# Changing a minibinder against phosphoenolpyruvate guanylyltransferase

The target is phosphoenolpyruvate guanylyltransferase from Thermobaculum terrenum.

Target sequence: MSAMNIAVLVPVKKLDKAKMRMADTLDRSQRRQLMMVTLRRVLSALQKAQIGDVYLVASDPQVKNIACDLCVKFIPDQGDELNPSLELARGELCQNYDALLVVFGDLPMISDKDIKTIVRLGSSKPSCVIAPDKRNVGTNVLFLHPPYLLPFTFGGNSYERFRSNCEKLGVQFLVYQSQNTALDLDYPQDILDLAALRGHKISGLEEILDPGVLAQISQVTSMSGAKMGA

Starting binder: MTKRELKRVIRLVVRELLDDLLPGVLANQFDRARRRRAAAGLSSEGMSDEELWNAMTDADRAIYLRQRELSAEAMAIPDADEEADRRRQ

The predicted pose of the binder on its target:
Amino acid sequence: MSAMNIAVLVPVKKLDKAKMRMADTLDRSQRRQLMMVTLRRVLSALQKAQIGDVYLVASDPQVKNIACDLCVKFIPDQGDELNPSLELARGELCQNYDALLVVFGDLPMISDKDIKTIVRLGSSKPSCVIAPDKRNVGTNVLFLHPPYLLPFTFGGNSYERFRSNCEKLGVQFLVYQSQNTALDLDYPQDILDLAALRGHKISGLEEILDPGVLAQISQVTSMSGAKMGA
Amino acid sequence: MTKRELKRVIRLVVRELLDDLLPGVLANQFDRARRRRAAAGLSSEGMSDEELWNAMTDADRAIYLRQRELSAEAMAIPDADEEADRRRQ
């Protein structure tokens, strides 16, 4: 269980381009703060899990400062596109590692337990393990054992592309389902979904929202939790 | 729900995420301090939190304090409507 060397890649978009689907609701400063807070939570969960060496893949100086603050390694990224940036980072690292884990920085609920479970699922033999987004279309976490098992094909409908590539290669494909890994912050509704999941812990929601809205948030949370493996 | 209400919810959520994070950052810094002391051949057994805080490097303490600043900054992020109102003056 403990002998596997794992590299963890956390790709981070340039902050000017982050959360653009929220731009009608949040200004640039708010989007940057939301991104930075969420990234720190993801990195904290990864460090608590202690399953491998964590590398931020980014170009933003503020992200580099977070790496220094948390003693996380940093791979400078000058590219504008996710998949090429990850391929370059993998090329620099793969000779030293038995497996590779990709975790995005916008998963505010991800825990060390989620991370450990994903790694455990993929450790016994060559495997691709994914944690999909809440729509089961995108991919929020990717574990590759060994590191070059598959090309990086993130982007629209990446879940199906990873599944299909595993089928073609005859390699094990596993799916980790959890609300904690499924919730990524991309649209304003995702913030409401997060508030619903944390509603009893967020002071002041009752002062802002009408009782009918609060009841609907509570109802959605109860349904999602039960189906996602409560 | 209005755009104003949504912005207020987002501010509360960001604050709660930062407040949740802070205890974990402290625990990590205390664990780093314990590891550094062990590497130097020093025992941490029986040390209070105050004793560990005082034994930390300035760099470790600065990381914790910076996280406290981020929590305070989340409360200070201006609403776009509030920012526009201030510019009219």
């Amino acid at each position: 269980m403990s002998a596997m060397n794992i590299a963890v890649l956390v790709p981070v978009k340039k902050l000017d381009k982050a959360k653009m689907r929220m731009a009608d609701t949040l200004d640039r400063s708010q989007r940057r703060q939301l991104m930075m807070v969420t990234l720190r939570r993801v990195l904290s969960a990864l460090q608590k899990a202690q399953i491998g060496d964590v590398y931020l893949v980014a170009s933003d100086p503020q992200v580099k400062n977070i790496a220094c603050d948390l003693c996380v390694k940093f791979i400078p990224d000058q590219g504008d596109e996710l998949n090429p940036s990850l391929e370059l980072a993998r090329g620099e690292l793969c000779q030293n590692y038995d497996a590779l884990l990709v975790v995005f920085g916008d998963l505010p609920m991800i825990s060390d337990k989620d991370i450990k479970t994903i790694v455990r699922l993929g450790s016994s033999k060559p495997s691709c393990v994914i944690a999909p987004d809440k729509r089961n279309v995108g991919t929020n976490v990717l574990f590759l054992h060994p590191p070059y098992l598959l090309p990086f094909t993130f982007g629209g409908n990446s879940y199906e592309r990873f599944r299909s590539n595993c089928e073609k290669l005859g390699v094990q494909f596993l799916v980790y389902q959890s609300q904690n890994t499924a919730l990524d912050l991309d649209y304003p509704q995702d913030i409401l979904d997060l508030a619903a999941l944390r509603g009893h812990k967020i002071s002041g929601l009752e002062e802002i929202l009408d009782p009918g809205v609060l009841a609907q948030i509570s109802q959605v949370t109860s349904m999602s939790g039960a189906k996602m493996g409560a | 729900m209005t755009k104003r209400e949504l912005k207020r919810v987002i501010r509360l959520v960001v604050r709660e995420l930062l407040d949740d994070l802070l205890p974990g950052v402290l625990a990590n810094q205390f664990d780093r301090a314990r590891r550094r002391r062990a590497a130097a051949g020093l025992s941490s057994e029986g040390m209070s939190d105050e004793e560990l805080w005082n034994a930390m490097t300035d760099a470790d303490r600065a990381i914790y304090l910076r996280q406290r600043e981020l929590s305070a900054e989340a409360m200070a992020i201006p609403d776009a409507d509030e920012e526009a109102d201030r510019r009219r003056q």

All structures and binding outcomes here come from computation rather than measurement.

## Step 1: L12Q

Leu12, in the binder's first helix, lies against the target's Gly204, Leu205 and Ile208. With glutamine in its place, predicted binding is essentially unchanged, so the starting design remains the template, the running best on which each change is made.

Gln12 makes no lasting contact. The binder shifts, and its Ile10 gains the target's Thr25 and Pro188, which may offset the loss.

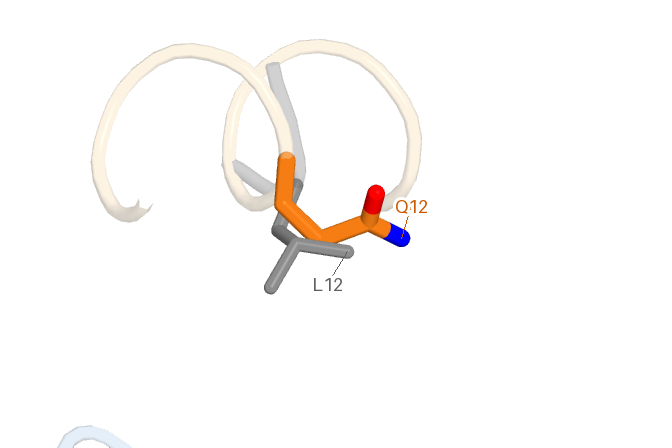
L12Q, with the old binder overlaid on the new pose: the old side chain is gray and the new one orange, while target residues, blue in these close-ups, are too distant to appear here. These views use one predicted model apiece and draw its polar contacts as dashes; some don't hold up in repeat predictions, and the text doesn't count them.

## Step 2: I77T

Threonine replaces Ile77, a third-helix residue resting on the target's Gln30 and Gln33. The variant ranks lower and is dropped.

The model cannot place it reliably, so there are no new contacts to read. Isoleucine may cover the nonpolar parts of those glutamines better than the smaller, more polar threonine.

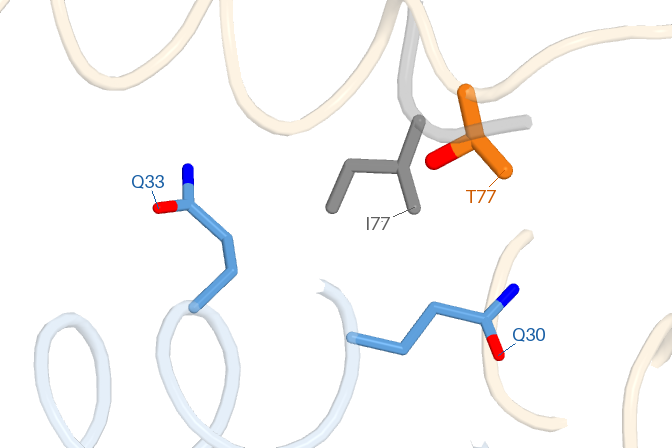
I77T, overlaid on the template's pose, beside target Gln30 and Gln33.

## Step 3: M1F

Met1, in the binder's opening loop, touches the target's Leu192 and Leu209. Changing it to phenylalanine gives a better predicted binder, which becomes the template.

Phe1 keeps both leucines and also reaches the target's Ile217. Its broad ring probably covers this hydrophobic patch more fully, though the Ile217 contact does not persist in later templates.

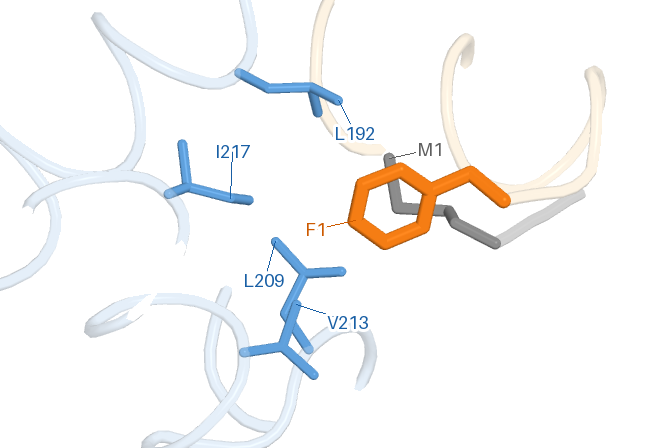
M1F among target Leu192, Leu209, Val213 and Ile217.

## Step 4: L17F

Leu17, in the first helix, sits against the target's Val37, Arg41 and Arg198, and its backbone hydrogen-bonds to Arg41. Phenylalanine here reduces predicted binding, and leucine stays.

The ring keeps those neighbours and adds the target's Pro108 and Leu194, but the backbone hydrogen bond disappears and binder Val13 leaves target Ala195. The extra bulk may disturb how the helix sits: touching more residues need not mean fitting better.

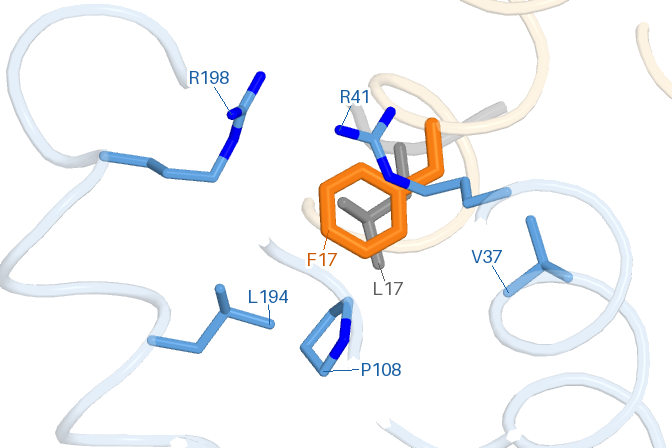
L17F with target Val37, Arg41, Pro108, Leu194 and Arg198.

## Step 5: L21F

One helical turn along, Leu21 leans on the target's Arg40 and Arg41. With phenylalanine there, the design is less likely to bind, by the model, and is set aside.

No dependable arrangement of the complex emerges. One possibility is that a rigid ring is too large for the space beside the arginines.

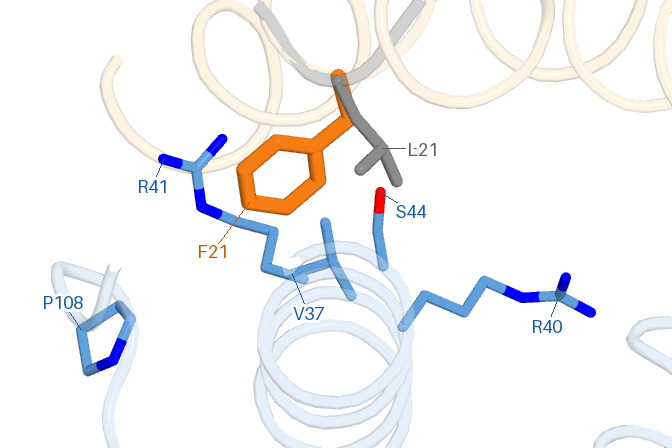
L21F, overlaid on the template's pose, near target Val37, Arg40, Arg41 and Ser44.

## Step 6: S71D

Ser71, in the third helix, has no consistent contact with the target and is changed to aspartate. Predicted binding is greatly improved, and S71D joins M1F in the template.

Asp71 forms a salt bridge with the target's Arg40, and binder Gln67 gains hydrogen bonds to the same arginine. The negative charge plausibly holds that flexible, positive side chain where other binder groups can meet it. Binder Leu17 also exchanges target Arg198 for Leu194.

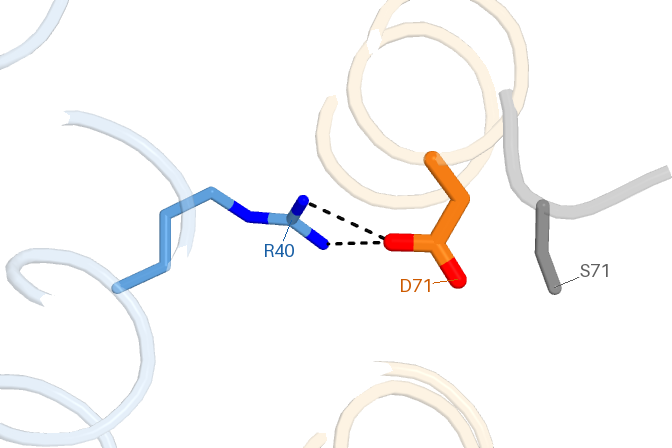
S71D beside target Arg40.

## Step 7: L17M

Binder Leu17 now touches the target's Val37, Arg41, Pro108 and Leu194, with its backbone still bonded to Arg41. A methionine version ranks far lower and is not kept.

Met17 loses Pro108 and the hydrogen bond, while binder Leu70 comes away from target Arg40 and Ile66. Since methionine is also hydrophobic and similar in size, leucine's branched shape seems to matter.

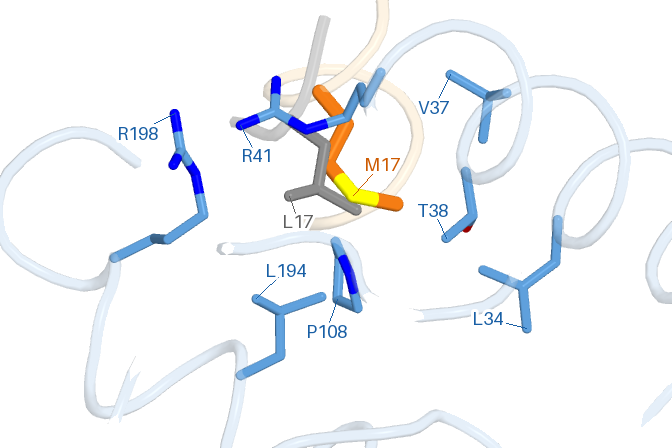
L17M amid target residues including Val37, Arg41, Pro108 and Leu194.

## Step 8: E73S

Glu73, in the third helix, only grazes the target's Gln33. Shortening it to serine makes a poorer predicted binder, so the template holds.

Ser73 has no stable partner, and binder Gln67 loses its backbone hydrogen bond to target Arg40. The local contacts do not explain the result; serine's weaker preference for helices might contribute.

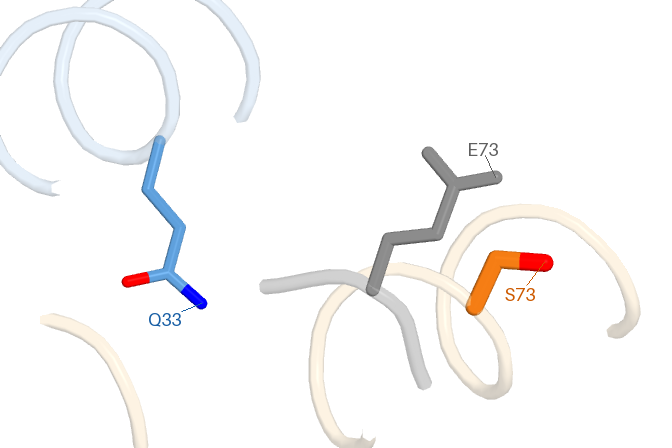
E73S next to target Gln33.

## Step 9: D71P

Proline takes the place of binder Asp71, the salt-bridge partner of target Arg40. Predicted binding is reduced, and aspartate is retained.

Pro71 touches the target's Gln33 instead, the binder moves, and its Asn28 loses hydrogen bonding to target Ser44. Proline both removes the charge and tends to distort a helix, and either could be responsible.

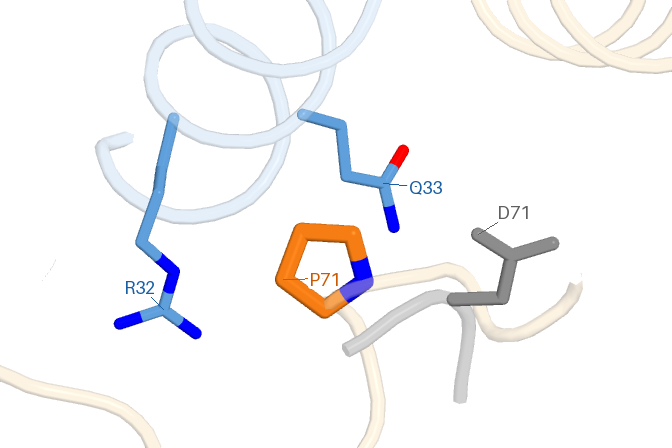
D71P, with the old binder overlaid on the new pose, near target Arg32 and Gln33.

## Step 10: D20Q

Asp20, in the first helix, forms salt bridges with the target's Arg41 and Arg198. With glutamine instead, the model finds the design far less likely to bind, and the change is discarded.

The variant's position on the target is uncertain. Glutamine is longer and neutral, so it probably cannot replace a compact negative charge between these arginines.

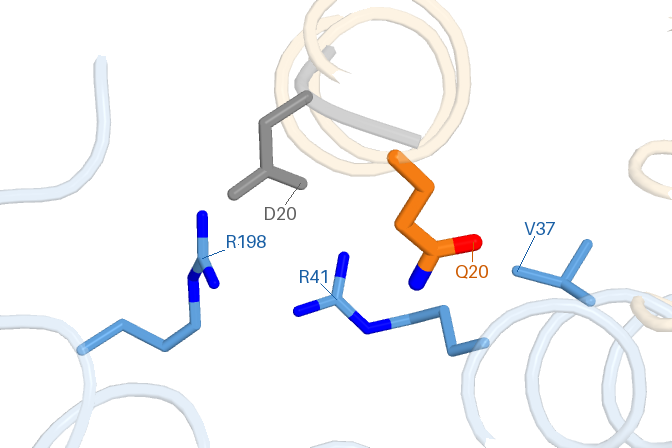
D20Q, overlaid on the template's pose, with target Val37, Arg41 and Arg198.

## Step 11: R35N

Arg35, late in the first helix, lies against the target's Gln50 and hydrogen-bonds to it. An asparagine variant ranks about level with the template, which stays as it is.

Asn35 keeps the hydrogen bond without the packing, suggesting that arginine's length and charge add little here.

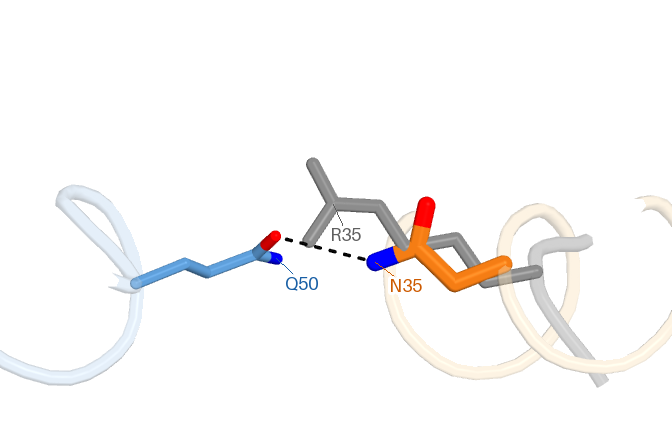
R35N beside target Gln50.

## Step 12: N28Y

Asn28, in the first helix, hydrogen-bonds to the backbone and side chain of target Ser44 and touches Gln47 and Lys48. With tyrosine, the design ranks lower, so asparagine remains.

Tyr28 bonds to the target's Gln50 and the backbone of Gln47, but gives up Ser44. Binder Ile63 and Leu70 also lose some packing. The short amide's fit to Ser44 appears to be worth more than the ring's longer reach.

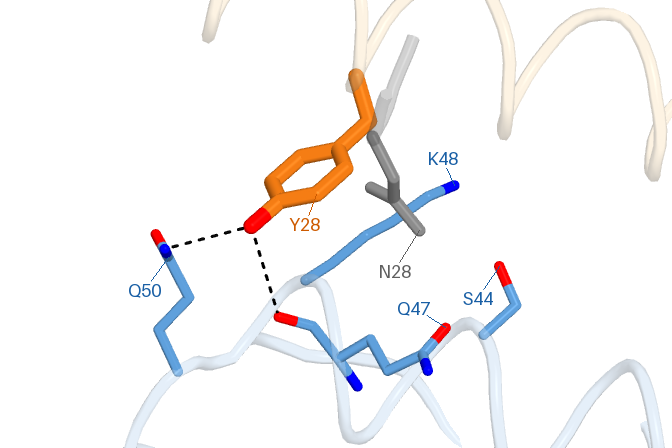
N28Y with target Ser44, Gln47, Lys48 and Gln50.

## Step 13: L17Y

Tyrosine replaces binder Leu17 in its niche among the target's Val37, Arg41, Pro108 and Leu194. The result is a much poorer predicted binder, and the template keeps leucine.

The model settles on no trustworthy complex. Taken with phenylalanine and methionine, this suggests a site selective for shape, where burying a hydroxyl could carry a further cost.

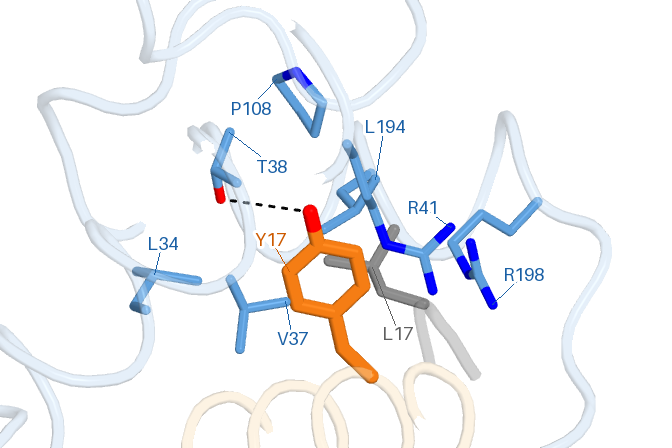
L17Y among target residues including Val37, Arg41, Pro108 and Leu194.

## Step 14: P78Y

Pro78, in the third helix, hydrogen-bonds through its backbone to the target's Gln30. Changing it to tyrosine makes the design far more likely to bind, by the model, and P78Y enters the template.

Tyr78 lies against Gln30 and bonds to that residue's backbone. Nearby, binder Ala74 gains target Gln33, binder Ile77 gains target Ser29, and binder Asp81 hydrogen-bonds to Gln30. The ring's added surface and a helix freed of proline may both help; this step cannot separate them.

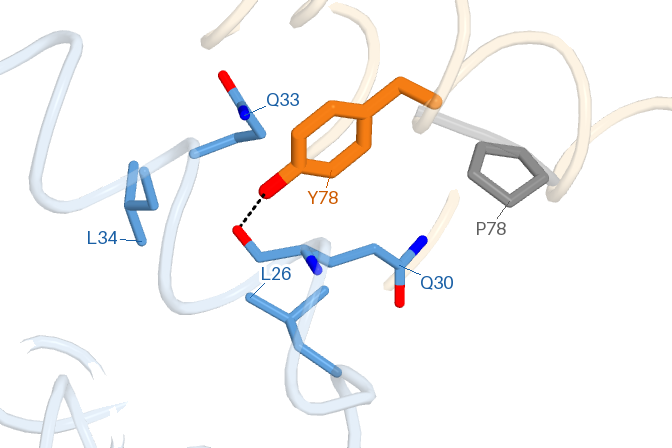
P78Y near target Leu26, Gln30, Gln33 and Leu34.

## Step 15: L21Q

Binder Leu21, still against the target's Arg40 and Arg41, becomes glutamine. Predicted binding is about the same, and the change is not carried forward.

Gln21 touches only Arg41. Alongside L21F, made on an earlier template, this suggests that the position tolerates polarity more readily than bulk.

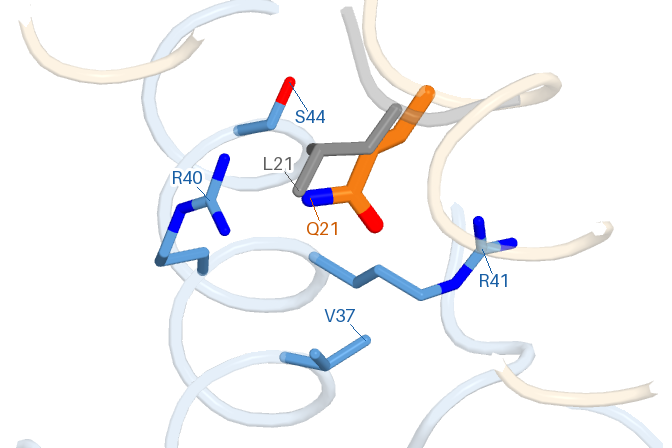
L21Q with target Val37, Arg40, Arg41 and Ser44.

## Step 16: F1Y

Binder Phe1 rests on the target's Leu192 and Leu209, and tyrosine adds a hydroxyl to its ring. The ranking hardly moves, so phenylalanine stays.

Tyr1 keeps both leucines and hydrogen-bonds to the backbone of target Asp210, while binder Leu12 loses target Gly204 and Ile208. The new bond may do little more than replace one with water.

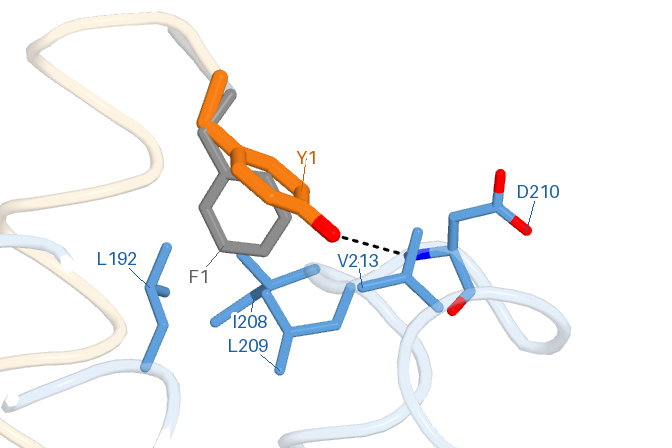
F1Y beside target residues including Leu192, Leu209 and Asp210.

## The final design: M1F, S71D and P78Y

The best design overall carries these changes and ranks far higher than the start, with a confidently predicted interface.

Final binder: FTKRELKRVIRLVVRELLDDLLPGVLANQFDRARRRRAAAGLSSEGMSDEELWNAMTDADRAIYLRQRELDAEAMAIYDADEEADRRRQ

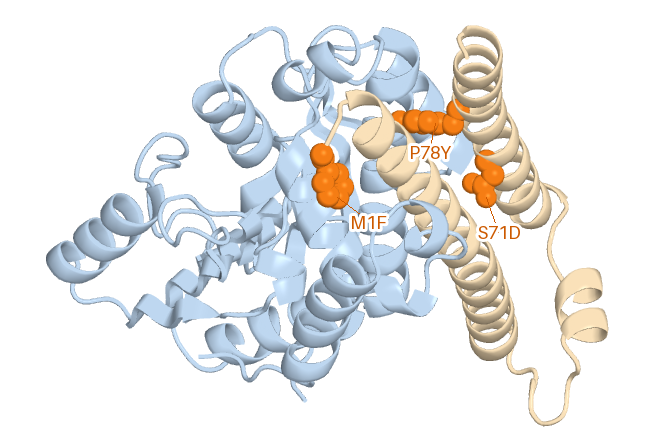
The whole final complex, with the target pale blue, the binder pale orange and the side chains changed by M1F, S71D and P78Y as orange spheres.

## What this target wants from a binder

The predictions favor acidic side chains facing the target's arginines: binder Asp20 against Arg41 and Arg198, and binder Asp71 against Arg40. Along the binder's first helix, they favor leucine at 17 and a short hydrogen-bonding asparagine at 28. Binder Leu6, Val9, Ile10 and Val13 extend the hydrophobic face, though no step tests them.

At the edges, the model prefers an aromatic ring at binder position 1, over target Leu192 and Leu209, and isoleucine at 77 with tyrosine at 78, around target Gln30. Binder positions 12 and 21 accept glutamine, and 35 accepts asparagine, with little predicted effect.

In the binder, the predictions argue against neutralizing Asp20, placing rings at 17, 21 or 28, and using methionine at 17, proline at 71, serine at 73 or threonine at 77.